# Mutating a nanobody against a SpoIIAA-like protein

The target was a SpoIIAA-like protein from Hymenobacter: MPFLTSALYFENAVGKLYEQADKYAYVQYKPGKRALPDLQVFLTQLAQLLQRRAWYKMLTDQRQMAQFTQEERLWIRDTWLTGPQAVSHKVLAAVLLPEDVFARLSMKLVMNETQEGMLVYHIFGNEQEAATWLRRI

The starting nanobody, numbered sequentially like the target, was: QVQLVESGGGLVQAGGSLRLSCAASGSTSNVLVSGWYRQAPGKQRELVATITSGGITNYADSVKGRFTISRDNAKNTVYLQMNSLKPEDTAVYYCRHDSLEFSFLFEYWGQGTQVTVSS

This is the structural model for those sequences.
């Protein structure tokens, strides 16, 4: 299977961060409610991993998680994305979404590349397609 | 930043109709799915209807054929047309948006609007 050589970098109640042999971070979110301090630590570790490895690619696996709440969104947008750990380089992200969300998307939206500041991302239906895309880029 | 505001609730006799509106204020990018949920007293919140950015709809079995979800992109508003209302449709109705922003899947909820159907 596609992640034969992966190493766990960090884990807490929010999720797991893996270093992948193909030089991208695999961000796997867990189900259930989150405490904001745990999310803050988790995302800080992600930023540090990307900077430490000089990697600017990630697979963000949101398939098993509850969507981010308003409190989490405000912190992510207002603090984490704009803080001193914000990456000054383009970051490429492959995004996996919960199946009930993904199954209802139009194919046009799934095929489109999205750019928001220094982040470029695509939505994928499965991990294999996401990993293949990250390797070609 | 983004606020969802529901309107159109009220008291109606069984067999009647109501149209709920959910207006989004502020800027929201990449709204993937919008929906209506409802919660009756003492019950868990349940899905009523969803509509994707591409117009694909889905309905709970209990409302199929009676309720219609639609979207007016120019007004940034999602509607729920509720026909042939029954007392069991009595609940607070909530609007929800799921958006993908900076690769994060975010949820937004409205405050809710009361619908009461009298027999």
């Amino acid at each position: 299977m596609p992640f034969l050589t992966s190493a766990l970098y960090f884990e807490n109640a929010v999720g797991k961060l893996y270093e992948q042999a193909d030089k991208y971070a695999y961000v796997q979110y867990k189900p259930g409610k989150r405490a904001l301090p745990d999310l803050q630590v988790f995302l800080t570790q992600l930023a540090q991993l990307l900077q430490r490895r000089a990697w600017y690619k990630m697979l963000t696996d949101q398939r098993q998680m509850a969507q981010f709440t308003q409190e989490e969104r405000l912190w992510i947008r207002d603090t984490w994305l704009t803080g001193p750990q914000a990456v000054s380089h383009k970051v490429l992200a492959a995004v996996l979404l919960p199946e009930d969300v993904f199954a209802r998307l139009s194919m046009k939206l799934v095929m489109n590349e999205t750019q928001e500041g220094m982040l470029v991302y695509h939505i994928f239906g499965n991990e294999q397609e996401a990993a293949t895309w990250l390797r070609r880029i | 930043q983004v606020q969802l505001v529901e309107s159109g609730g009220g008291l109606v006799q069984a067999g009647g109709s109501l149209r709920l509106s959910c207006a989004a204020s502020g800027s929201t990018s990449n709204v993937l799915v919008s929906g209506w949920y409802r919660q009756a007293p003492g019950k868990q919140r349940e899905l009523v209807a969803t509509i994707t950015s591409g117009g694909i709809t889905n309905y709970a079995d209990s409302v199929k054929g009676r309720f219609t979800i639609s979207r007016d992109n120019a007004k940034n508003t999602v509607y729920l047309q509720m026909n042939s209302l029954k007392p069991e449709d009595t609940a607070v109705y909530y609007c929800r948006h799921d958006s993908l922003e900076f690769s994060f899947l975010f949820e937004y909820w409205g405050q809710g609007t009361q619908v009461t159907v009298s027999s």

All structures and effects on binding described here were predicted by computer, not measured.

## Ile56Ser and Leu105Asn

The nanobody's Ile56, in CDR2, only grazed target Arg104. Its Leu105, in CDR3, lay against target Gln67, Leu97 and Pro98 and made backbone hydrogen bonds to Gln62 and Phe68. Replacing both was computed to be strongly unfavorable, and no reliable binding pose emerged. Leu105 had more contacts to lose, but this design could not separate the two mutations.

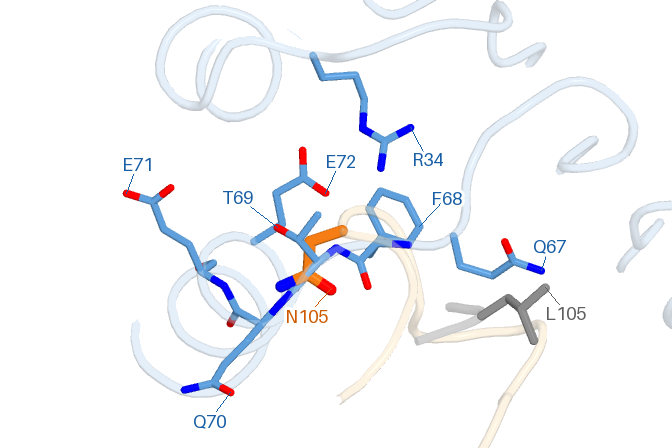
Leu105Asn overlaid on the earlier pose near target Gln67 and Phe68, with the old side chain gray, the new one orange and target residues blue. Dashes in these pictures mark polar contacts in a single prediction; the description keeps to bonds found in a majority of the models.

## Glu107Asp

Glu107 in CDR3 rested on target Gln67 and shared a backbone hydrogen bond with target Phe68. Shortening it to aspartate was computed to be highly unfavorable, leaving the pose uncertain. Aspartate holds the same charge closer to the backbone, where it may have disturbed that pairing.

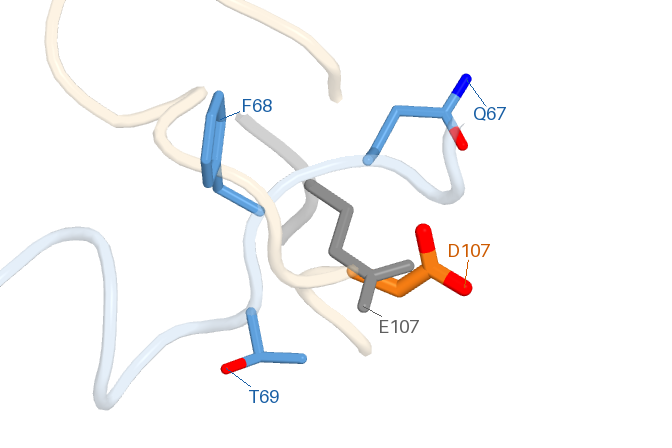
Glu107Asp overlaid on the earlier pose beside target Gln67, Phe68 and Thr69.

## Ser53Lys

Ser53 in CDR2 made only glancing contact with target Leu109. Lysine here was computed to be about neutral, so the starting nanobody was kept. The new side chain found no lasting partner, probably remaining in solvent. CDR1 lost its hydrogen bonds to target Glu116 and Tyr121 and its contact with Leu109, at no evident net cost.

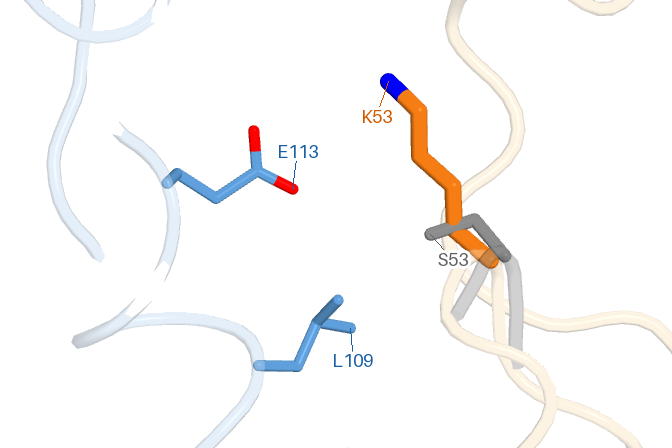
Ser53Lys near target Leu109 and Glu113, with the old binder overlaid on the new pose.

## Phe104Tyr and Tyr108Ser

In CDR3, Phe104 sat among the target's hydrophobic Leu43, Phe68, Ile76 and Trp80, while Tyr108 leaned on target Arg73. Together, the mutations were computed to be very unfavorable, and the complex could not be modelled with confidence. Adding a hydroxyl to a nonpolar pocket or removing the ring from Arg73 could each have contributed.

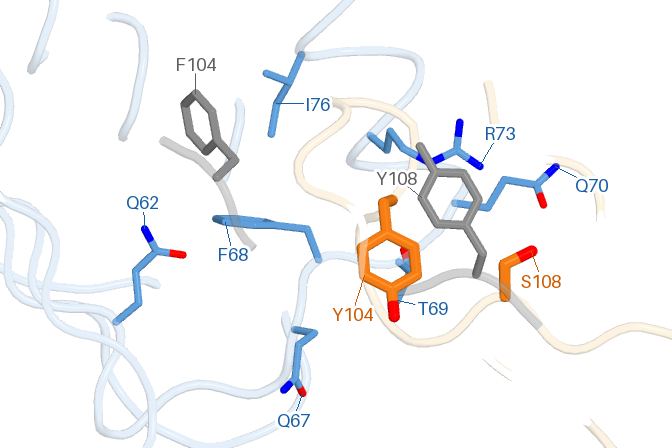
Phe104Tyr and Tyr108Ser overlaid on the earlier pose near target Phe68, Arg73 and Ile76.

## Val33Tyr

Val33 in CDR1 just brushed target Val101. The change to tyrosine was computed to make little difference and was not retained. The ring contacted target Val101 and Arg104, with a hydrogen bond to the latter, and nanobody Leu105 also reached Val101. However, nanobody Leu32 lost target Leu109, which may have offset these gains.

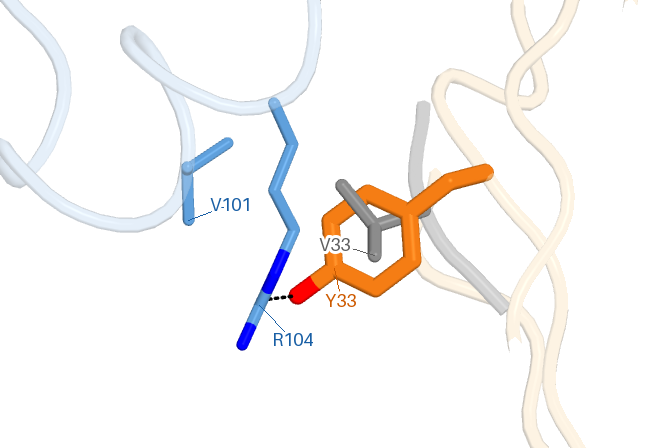
Val33Tyr beside target Val101 and Arg104.

## Leu32Ile

Leu32 in CDR1 packed against the target's Leu105 and Leu109. Its isomer isoleucine was computed to be favorable, making this the best design so far.

Ile32 kept only target Leu105 in this model, and nanobody Ser29 and Asn30 lost their hydrogen bonds. Elsewhere, nanobody Gln1, Val33 and Leu47 gained contacts with target Leu74, Leu105 and Arg104, respectively. Branching nearer the backbone may have reseated the nanobody, though the contacts offered no clear explanation.

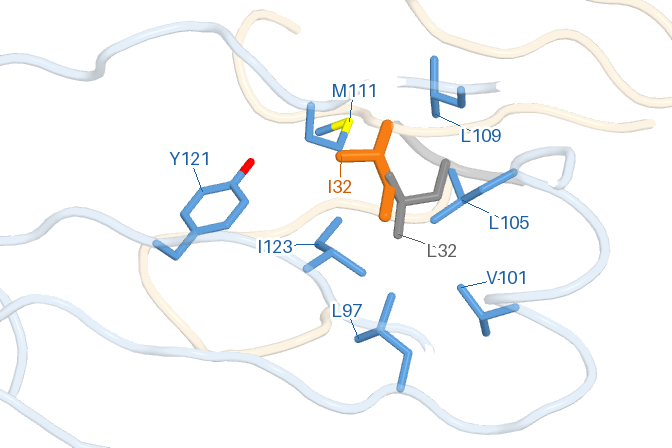
Leu32Ile near target Val101, Leu105 and Leu109.

## Phe106Gln

With Ile32 in place, Phe106 in CDR3 lay against target Phe68, Arg73 and Ile76. Glutamine was computed to be severely unfavorable and gave no dependable pose. A flexible, polar amide was probably a poor substitute for a ring covering this largely nonpolar surface.

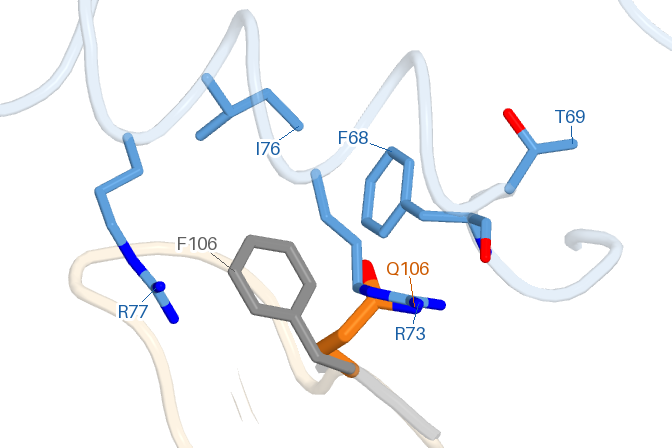
Phe106Gln overlaid on the earlier pose near target Phe68, Arg73 and Ile76.

## Phe104Tyr and Leu105Trp

Nanobody Phe104 occupied its hydrophobic pocket, here also touching target Leu81. Nanobody Leu105 fitted against target Leu97, Pro98 and Val101, with its backbone bonded to Gln62. Enlarging both was computed to be strongly unfavorable, and no convincing pose was found. Tryptophan may have been too bulky, but the tyrosine could also have been responsible.

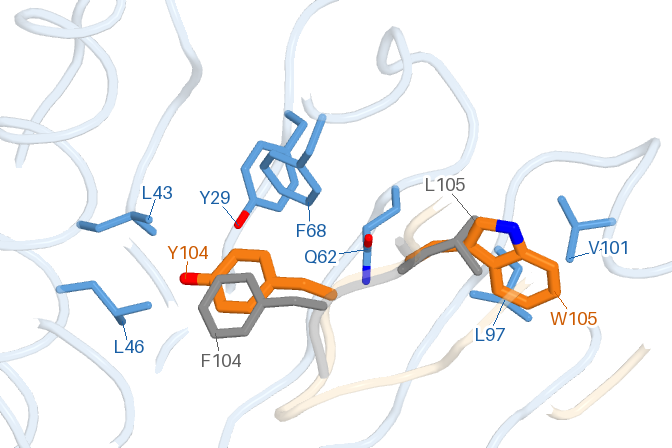
Leu105Trp and Phe104Tyr overlaid on the earlier pose near target Leu43, Phe68, Leu97 and Val101.

## Val33Leu and Glu101Leu

Nanobody Val33 now touched target Arg104 and Leu105, and Glu101 in CDR3 formed a salt bridge with target Arg77. The two leucines were computed to be favorable and joined Ile32 in the best design so far.

Leu33 stayed on target Arg104, while Leu101 packed against target Arg77 and Leu81. Arginine's long hydrocarbon stem can support a nonpolar neighbor, so this packing may have compensated for the salt bridge. Neither mutation was tested alone, and the credit belonged to the pair.

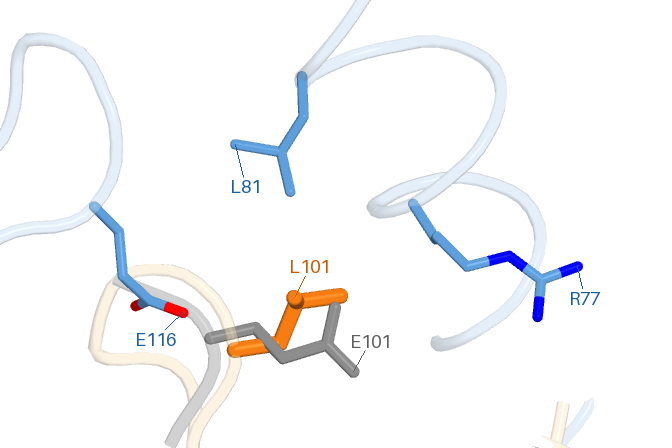
Glu101Leu beside target Arg77, Leu81 and Glu116.

## Ile32Thr

In the updated design, nanobody Ile32 touched both Leu105 and Leu109 of the target. Threonine was computed to be unfavorable and was dropped. It reached only Leu109. Although it branches like isoleucine, it is smaller and polar, and probably covered this leucine patch less well.

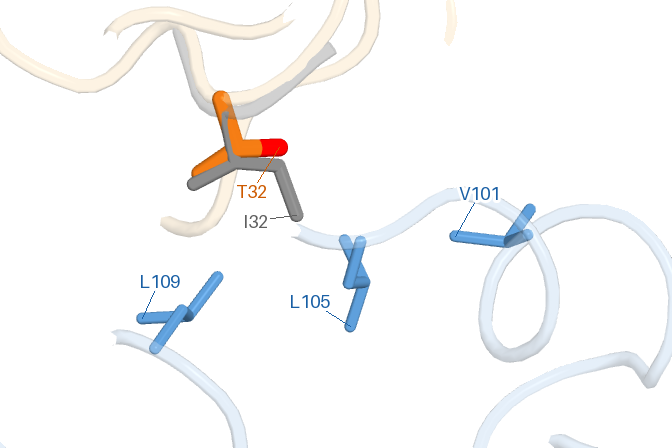
Ile32Thr near target Val101, Leu105 and Leu109.

## Leu105Asn

Nanobody Leu105 still nestled against target Leu97, Pro98 and Val101. Tried alone, asparagine was computed to be unfavorable. The backbone hydrogen bond to target Gln62 survived, but of the three nonpolar partners only Leu97 remained. Asparagine roughly resembles leucine in shape, so its polarity was the likely problem.

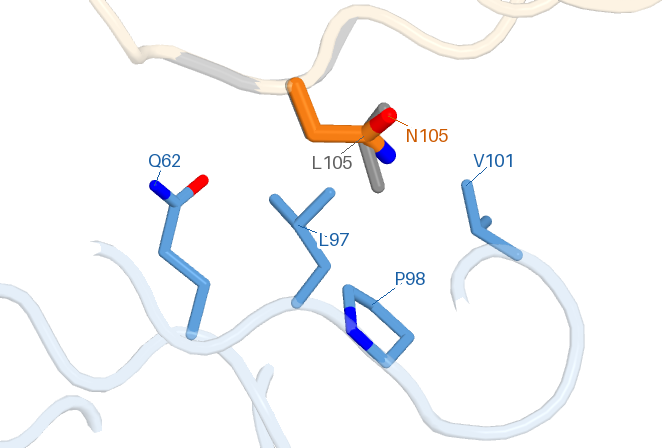
Leu105Asn among target Gln62, Leu97, Pro98 and Val101.

## Leu105Ser

The same nanobody leucine, on the same three target residues, was next cut back to serine. This mutation was computed to be markedly unfavorable. Only the backbone bond to target Gln62 persisted at this position, and nanobody Ile32 also lost target Leu109. Serine fared worse than asparagine, plausibly because it was too short to reach even Leu97.

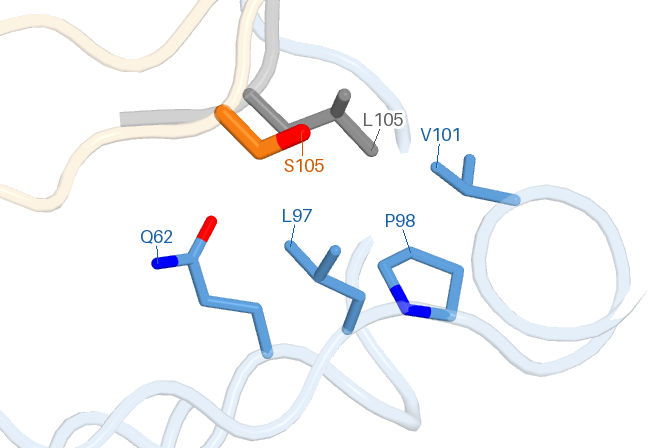
Leu105Ser among target Gln62, Leu97, Pro98 and Val101.

## Leu101Glu and Glu107Asp

Nanobody Leu101 lay on target Arg77 and Leu81, while Glu107 touched target Gln67 and bonded through its backbone to Arg73. The combination was computed to be highly unfavorable, with no trustworthy pose. Asp107 was the likelier cause, since it had disrupted the starting design by itself and Glu101 had been tolerated there, but the reversion may have added to the loss.

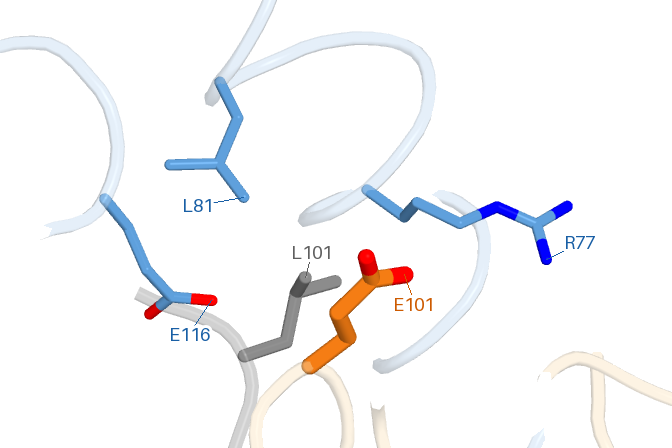
Leu101Glu overlaid on the earlier pose near target Arg77, Leu81 and Glu116.

## Glu107Thr

Nanobody Glu107, with its contacts to target Gln67 and Arg73, was then changed to threonine. The mutation was computed to be favorable and was carried into the best design so far.

Thr107 made the same contacts, so these did not explain the gain. Threonine is uncharged and suits an extended backbone, which may have steadied this stretch of CDR3. Aspartate, also short but charged, had done the opposite.

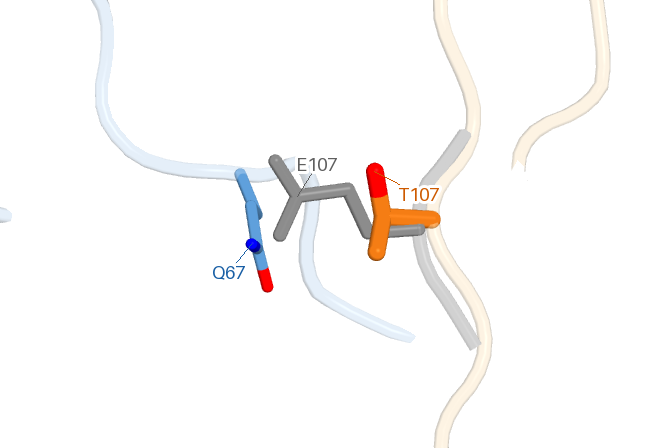
Glu107Thr beside target Gln67.

## Leu105Asp

With Thr107 adopted, nanobody Leu105 remained against target Leu97, Pro98 and Val101. Aspartate was computed to be very unfavorable, and the pose became unreliable. Burying a charge among nonpolar side chains means stripping away its water with little in return, which would explain a larger penalty than for neutral asparagine.

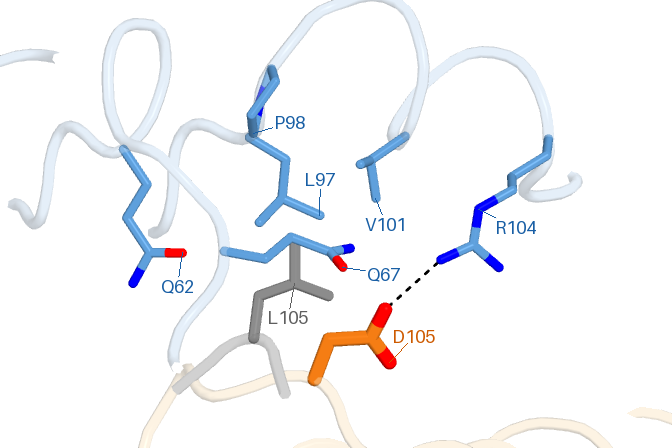
Leu105Asp overlaid near target Gln62, Leu97, Pro98 and Val101.

## Tyr108Val

Nanobody Tyr108 rested on target Arg73. Swapping it for valine was computed to be unfavorable. Valine made no consistent contact with the target, and nanobody Leu100, Phe102 and Ser103 each lost a contact, although others appeared, including one between Phe102 and target Met58. An aromatic ring can lie along an arginine side chain, which valine was probably too short to reach.

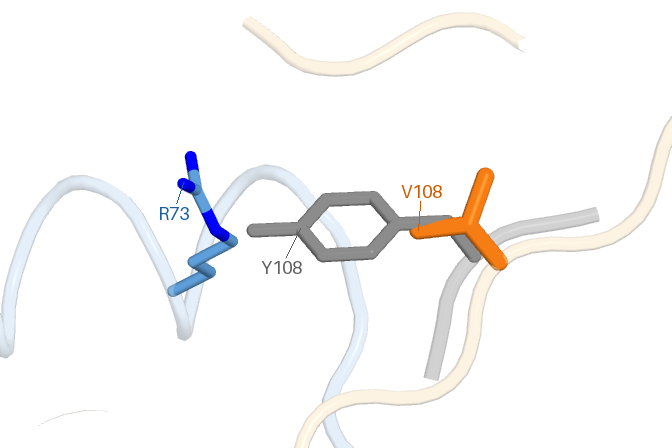
Tyr108Val near target Arg73.

## Phe104Tyr

Nanobody Phe104, enclosed by target Leu43, Phe68, Ile76 and Trp80, was now mutated alone. The added hydroxyl was computed to be unfavorable. Tyr104 retained only Phe68, and neighboring nanobody Leu105 lost target Leu97. The pocket apparently had little room for a polar tip. Both double mutants containing Tyr104 had fared worse still, suggesting that their other mutations also hurt, though they were built on earlier designs.

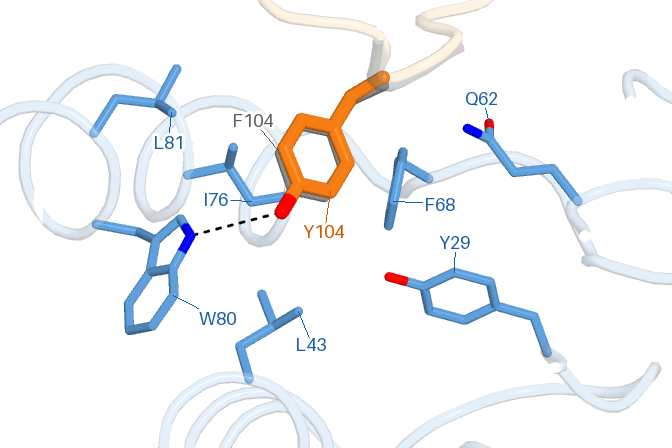
Phe104Tyr near target Leu43, Phe68, Ile76 and Trp80.

## The resulting nanobody

The best design overall carried Leu32Ile, Val33Leu, Glu101Leu and Glu107Thr. Together they were computed to be strongly favorable relative to the start, and the interface was modelled with confidence.

Its sequence was: QVQLVESGGGLVQAGGSLRLSCAASGSTSNVILSGWYRQAPGKQRELVATITSGGITNYADSVKGRFTISRDNAKNTVYLQMNSLKPEDTAVYYCRHDSLLFSFLFTYWGQGTQVTVSS

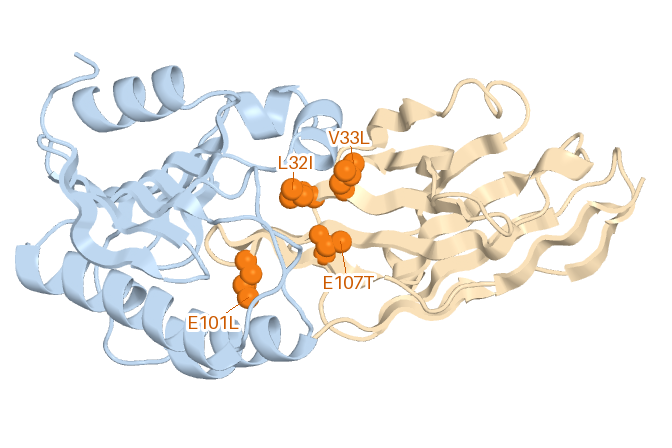
The final complex, with the target pale blue, the nanobody pale orange and the side chains that differ from the start as orange spheres.

## What this target wants from a binder

The predictions favored a hydrophobic CDR3 core: Phe104 in the pocket of target Leu43, Phe68, Ile76 and Trp80; Leu105 on target Leu97, Pro98 and Val101; and Phe106 across target Phe68, Arg73 and Ile76. Nanobody Leu100, Phe102 and Ser103 extended this surface toward target Tyr121 and Glu116 but were never varied.

Around that core, the models preferred a small, uncharged threonine at nanobody position 107 and an aromatic ring at 108, against target Arg73. In CDR1, they favored isoleucine at 32, on target Leu105 and Leu109. Leucines at nanobody positions 33 and 101, facing target Arg104 and Arg77, were favored as a pair, even at the cost of a salt bridge.

The predictions argued against polar substitutions at nanobody positions 32 and 104 to 106, and especially against aspartate at 105 or 107. Larger side chains at 33 (tyrosine) and 53 (lysine) brought no computed benefit.